The target is a LAGLIDADG homing endonuclease from Acanthoscelides obtectus.

Target sequence: MKSNNLRLIQILEAEGEILTDKVYDIFTNKIKVNINKSEITAVYRVGRRSDIKPRHVLVSFTDNSIKMATYNKKQFLKGAKIVIKEDLTPHRLKVVKAASDKFGFKNVWTVNGNIFVKTDKGVEKFSVNE

Starting minibinder sequence: NRAIDAARELIMDIKKGRPHSREDILEDIYAIQGIVKRLKGKKEKIEKELEKAEDIAWDGNWDDDDFLDDILKILEKVLKLIKELDKANQ

This is the structural model for those sequences.
């Protein structure tokens, strides 16, 4: 379960970058979440380097509540051209895609890795075997 | 030319794969914008169309089924404009 992680997207890569400082600045100055550096346990680029787009930045938090406080303020990134996503497992991503195909993408969402679907009978939570 | 190919492939993948969230659409739009920023030639019209798509993705009512279709129509126009830019650069 990747419940304490977020992925930051479109974080421009720079030679000699100090990624922890860059992420902390985004969180405090753009998202404006009340967070200390000690609440961020890991920050690193994932995937292979590309000339096309920056690699995702994976951010691990000390606990889920700090992660969710940050995630819930993602709308403050409007105009900064930065996106925050949950760090879902490949299996959960496949379930989300299948649910979106069946029920419509507007009727499927995730909260803290849990998958929810709106149907004619209401909102259902899908349990996913990990 | 590689950048043009990458932009075309991204747009076609969006049309085939259909985005699964606002964040997915925004990630794709931002990736295309980054590619277009590196293109040479008259790209201002392409950049303006992508800005329209970005605004819809941020401000659109996700309960309204039509807004995704509006974004996809803009991306098809962008694809045509990229193809025209590619011809002009040859």

All structures and binding changes described here are computed predictions, and none has been checked by experiment.

What happens when the starting binder takes p.Ala6Phe in helix 1 along with p.Arg22Tyr, p.Glu27Phe and p.Tyr30Lys in helix 2?

The set is predicted to weaken binding greatly and is dropped. No reliable complex emerges, so only the old contacts offer clues. Phenylalanine cannot reproduce binder Glu27's salt bridge to target Lys85 or its hydrogen bond to His56, and binder Lys30 would bring a like charge near target Lys81. Either could contribute.

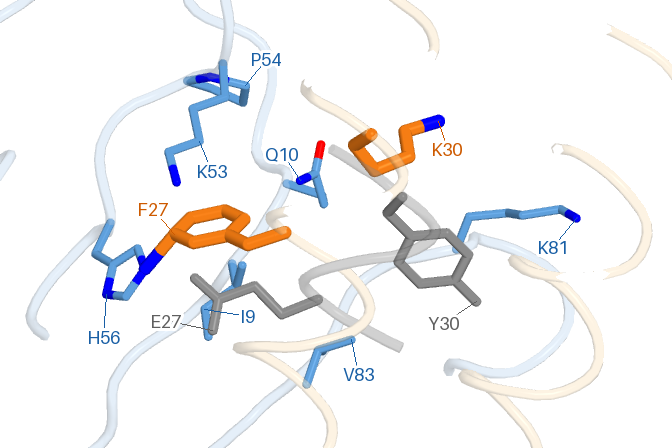
Edits p.Glu27Phe and p.Tyr30Lys, with old side chains in gray, new ones in orange, and target residues including His56, Lys81 and Val83 in blue. In every panel, a dashed line is a polar contact in that particular model; the text goes by what most predictions agree on, which may be fewer bonds.

How does p.Tyr30Asp in helix 2 fare alone?

It gives a far poorer predicted binder, with no dependable placement on the target, and is discarded. Binder Tyr30 lies against target Gln10, Lys81 and Val83. A short, charged aspartate probably cannot cover this partly nonpolar patch as the ring does.

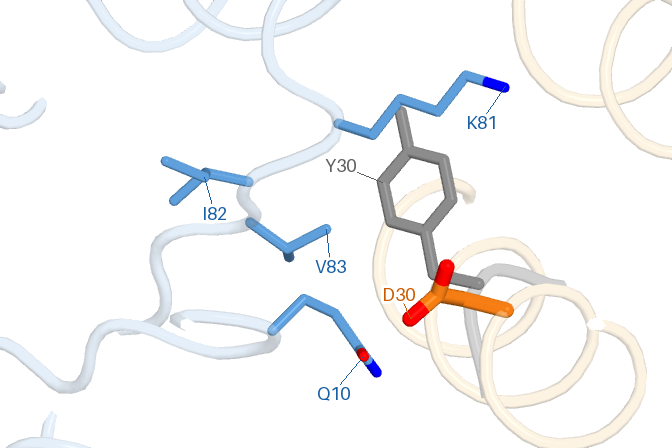
Edit p.Tyr30Asp with target Gln10, Lys81, Ile82 and Val83.

What does p.Asp63Arg do in the loop after helix 3?

It is predicted to improve binding and enters the working design. Binder Asp63 hydrogen-bonds through its backbone to target Lys106, whereas Arg63 bonds to that lysine's backbone. Binder Leu26, Glu27 and Trp62 gain packing against target Val83, His56 and Trp109 respectively, while binder Ala6 leaves target Ile52. The gains may outweigh the arginine's closeness to positively charged target Lys118.

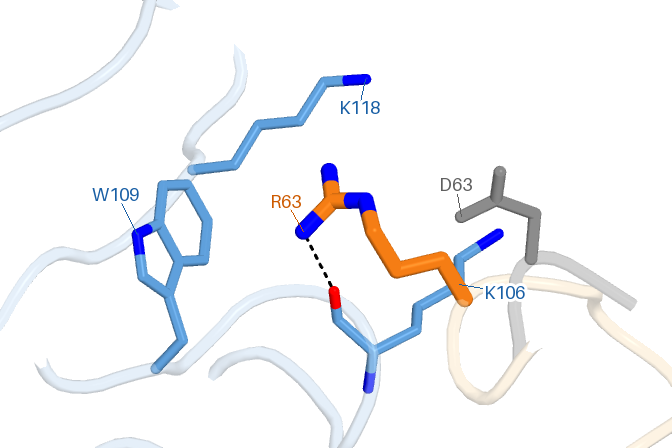
Edit p.Asp63Arg with target Lys106, Trp109 and Lys118.

What follows from combining p.Ser21Thr in a loop, p.Glu23Tyr and p.Gln33Arg in helix 2, and p.Glu54Lys in helix 3?

Together they are predicted to impair binding severely, and none is kept. The new contacts are too uncertain to read. In the working design, binder Glu23 rests against target Val83 and Lys85, and binder Glu54 pairs with target Lys81. Removing both acids and adding positive charges near Lys81 plausibly causes repulsion, though no edit is isolated.

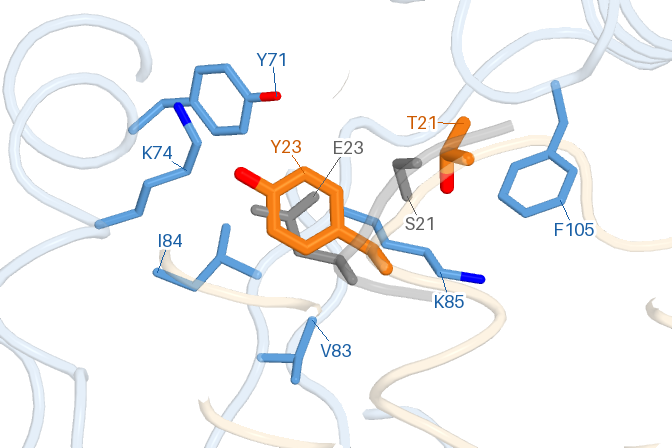
Edits p.Glu23Tyr and p.Ser21Thr with target Lys74, Val83, Lys85 and Phe105.

How does the binder respond to p.Leu26Tyr and p.Glu27Gly in helix 2, the loop reversion p.Arg63Asp, and p.Leu68Phe in helix 4?

It becomes a much poorer predicted binder with no trustworthy bound arrangement, so the working design stands. Glycine removes the binder side chain that reaches target Ile9, His56 and Lys85, and may loosen the helix. Bulkier rings replace the leucines touching target Val83 and Phe105, and the reversion undoes an earlier gain. These effects cannot be separated.

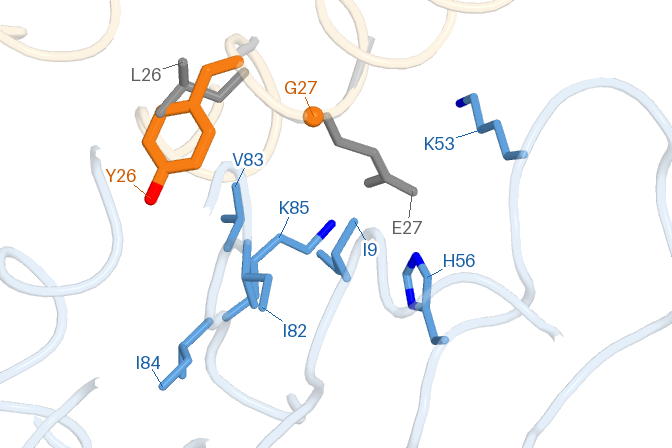
Edits p.Glu27Gly and p.Leu26Tyr, laid onto the earlier design's pose, with target Ile9, His56, Val83 and Lys85.

What comes of reversing a charge in helix 1 with p.Arg2Glu?

Predicted binding stays about the same, and the edit is not adopted. Binder Arg2 only grazes target Asp51 and Ile52, and glutamate just brushes Ile52, so charge probably counts for little here. Binder Glu27 also loses its packing against target His56, at no evident cost.

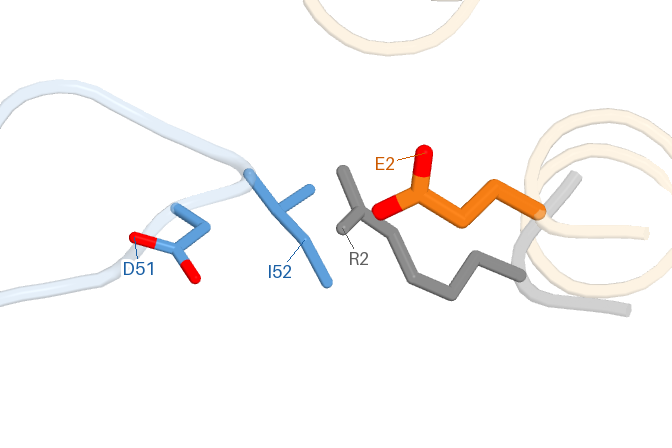
Edit p.Arg2Glu with target Asp51 and Ile52.

What is the effect of p.Tyr30Ala in helix 2?

It is predicted to weaken binding, so tyrosine stays. Alanine still touches target Gln10 but no longer reaches Lys81 or Val83. Contacts shift elsewhere too: binder Glu23 gains a salt bridge to target Lys74, while binder Trp62 loses target Trp109 and binder Arg63 loses its bond to target Lys106. Since alanine and aspartate both fall short, the ring's broad surface appears to matter.

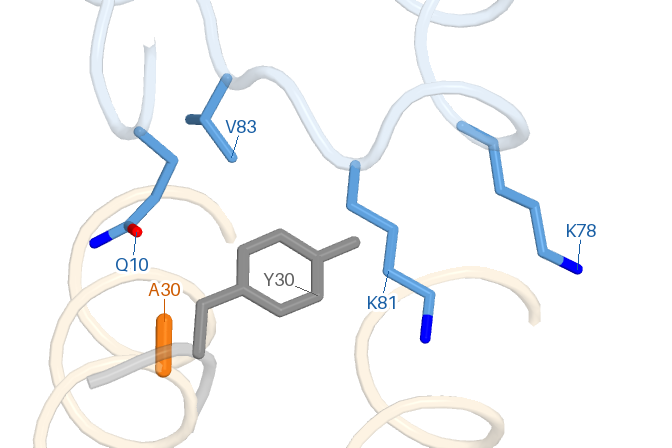
Edit p.Tyr30Ala with target Gln10, Lys78, Lys81 and Val83.

What if helix 1 receives an aromatic ring through p.Arg2Tyr?

The edit is predicted to leave binding essentially unchanged, and arginine remains. Its faint contact with target Asp51 and Ile52 gives way to an equally faint tyrosine contact with Ile52. As with glutamate, the position seems too peripheral to discriminate.

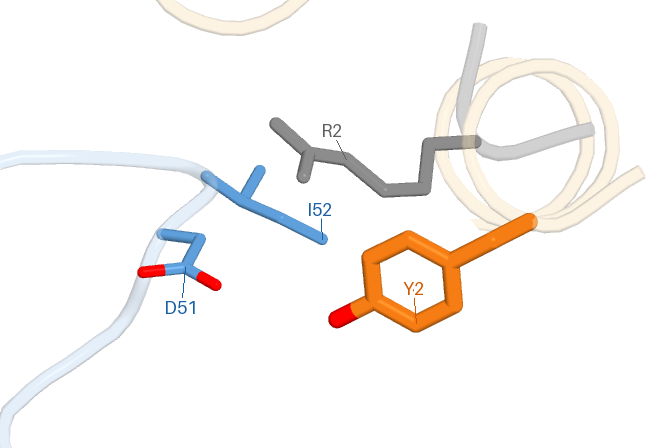
Edit p.Arg2Tyr with target Asp51 and Ile52.

How does p.Trp58Pro in helix 3 turn out?

It is predicted to impair binding sharply and is rejected. Binder Trp58 lies across target Leu77 and Lys78, while the proline variant cannot be placed with confidence. Proline both removes a large nonpolar surface and lacks the backbone NH that a helix uses for hydrogen bonding, so lost packing, a distorted helix or both could be responsible.

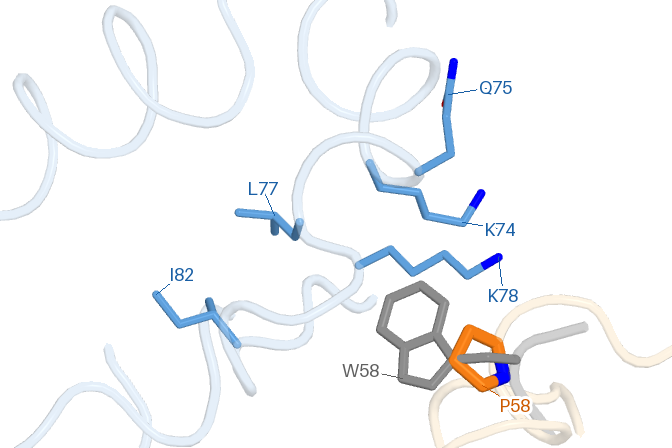
Edit p.Trp58Pro with target Lys74, Gln75, Leu77 and Lys78.

What does p.His20Leu change in the loop before helix 2?

The variant is a better predicted binder and becomes the working design. Just before the edit, binder His20 touches target Val96; leucine meets both Val96 and Lys97. A nonpolar side chain probably suits the valine and the hydrocarbon stretch of the lysine better than a polar ring does.

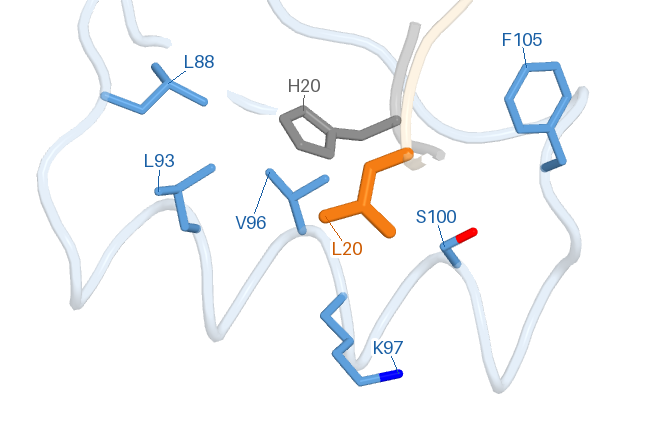
Edit p.His20Leu with target Leu93, Val96, Lys97 and Phe105.

Where does p.Ala31Thr in helix 2 lead?

It is predicted to strengthen binding and is carried forward. Binder Ala31 contacts only target Lys53. Threonine keeps that contact, reaches target Ile52 and hydrogen-bonds to target Gln10. Nearby, binder Glu27 gains salt bridges to target Lys53 and Lys85, while binder Asp28 loses its bridge to Lys53 and binder Leu26 leaves target Val83. The added hydroxyl and methyl groups likely suit this mixed polar and nonpolar spot.

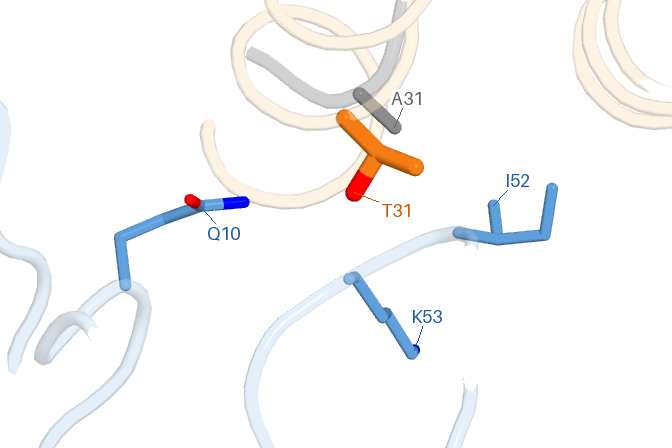
Edit p.Ala31Thr with target Gln10, Ile52 and Lys53.

What results from p.Arg18Asp in the loop before helix 2?

Predicted binding holds about level, and the working design is unaltered. Neither side chain makes a lasting contact with the target, which may explain why. Binder Leu26 regains target Val83 without a clear benefit.

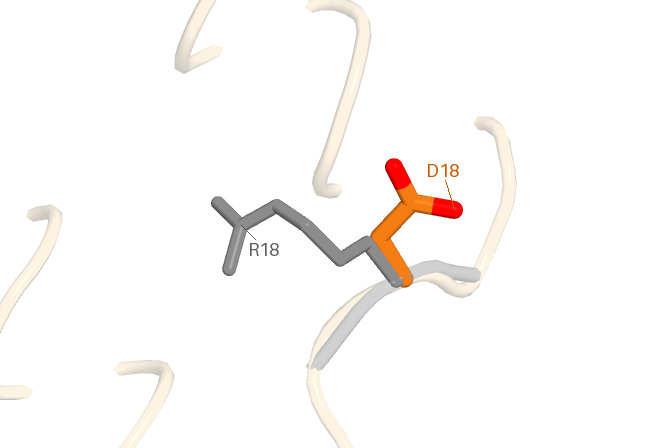
Edit p.Arg18Asp, with no target residue close enough to be drawn.

What about p.Arg18Asp together with p.Pro19Val in the same loop and p.Ala53Val and p.Glu54Asp in helix 3?

The combination is predicted to improve binding, and all four edits are kept. Binder Asp18 now forms a salt bridge with target Lys97, which also hydrogen-bonds to the backbone of binder Gly17. Binder Val19, like the proline, only skims target Phe105; binder position 53 still has no steady partner; and binder Asp54 preserves the bridge to target Lys81. Farther off, binder Arg2 engages target Asp51 and Ile52, while a few contacts lapse, including binder Glu27's bridge to target Lys53. Replacing proline may let the loop settle differently, but no single edit can be credited.

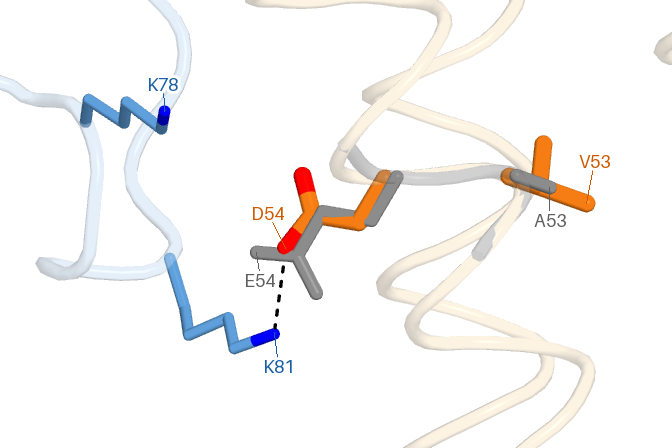
Edits p.Glu54Asp and p.Ala53Val with target Lys78 and Lys81.

How does shortening an acid in helix 2 with p.Glu27Asp play out?

The variant is a comparable predicted binder and is not taken up. Binder Glu27 touches target Ile9 and bonds to His56 and Lys85. Aspartate retains Ile9 but instead hydrogen-bonds to target Gln10 and pairs with target Lys53. One polar network apparently compensates for the other.

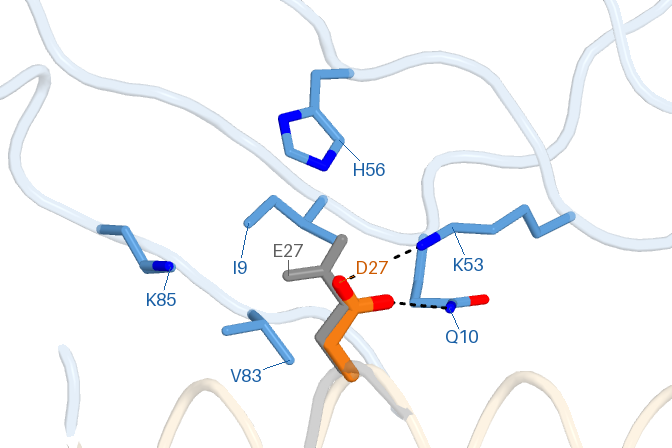
Edit p.Glu27Asp with target Ile9, Gln10, Lys53, His56 and Lys85.

What does p.Glu23Asp do one helical turn away?

It is predicted to make little difference to binding, so glutamate stays. Either acid forms a salt bridge with target Lys74 and sits against Val83 and Lys85, suggesting that both lengths fit. Binder Trp58 loses contact with target Lys74 without a noticeable penalty.

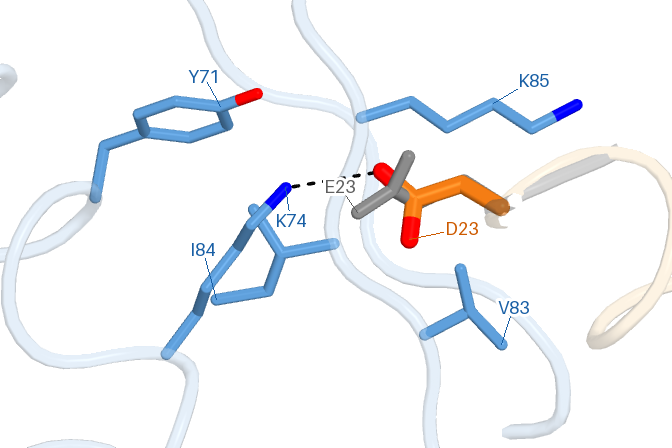
Edit p.Glu23Asp with target Lys74, Val83 and Lys85.

How does the loop edit p.Asp18Tyr compare with the working design?

Predicted binding is much the same, and aspartate is retained. The salt bridge from binder Asp18 to target Lys97 gives way to a ring resting against that lysine. Packing may offset the lost charge pair, or the pair may contribute little.

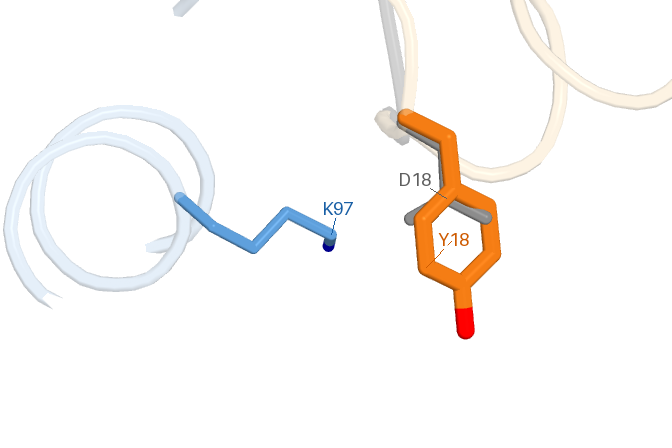
Edit p.Asp18Tyr with target Lys97.

The best design overall carries p.Arg18Asp, p.Pro19Val, p.His20Leu, p.Ala31Thr, p.Ala53Val, p.Glu54Asp and p.Asp63Arg. It is a far better predicted binder than the start, and its interface is modelled with confidence.

Final sequence: NRAIDAARELIMDIKKGDVLSREDILEDIYTIQGIVKRLKGKKEKIEKELEKVDDIAWDGNWRDDDFLDDILKILEKVLKLIKELDKANQ

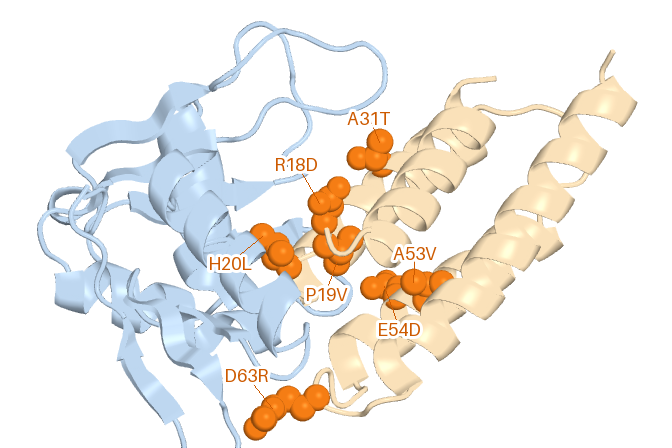
The whole final complex, with the target in pale blue, the binder in pale orange and side chains that differ from the start as orange spheres.

The predictions favor a binder that meets this lysine-rich surface with acids and covers its nonpolar patches with large side chains. Binder Glu23 pairs with target Lys74, binder Asp24 and Glu27 with target Lys85, binder Glu51 and Asp54 with target Lys81, and binder Asp59 and Asp65 with target Lys78 and Lys106 respectively. Either acid appears acceptable at binder positions 23, 27 and 54.

For packing, the models favor the binder's aromatic Tyr30 against target Lys81 and Val83, and its Trp58 against target Leu77 and Lys78. Binder Trp62, Phe67 and Leu68 gather around target Phe105, though none is tested alone. Single edits support nonpolar leucine at binder position 20, small hydrogen-bonding threonine at 31 and arginine at 63, which shows that a positive charge can fit locally. Positions 2 and 18 tolerate the alternatives tried.

The predictions argue against small side chains at binder position 30 and proline at 58. Less certainly, because the evidence comes from combined edits, they also disfavor removing the acids at 23, 27 and 54 or placing positive charges beside target Lys81.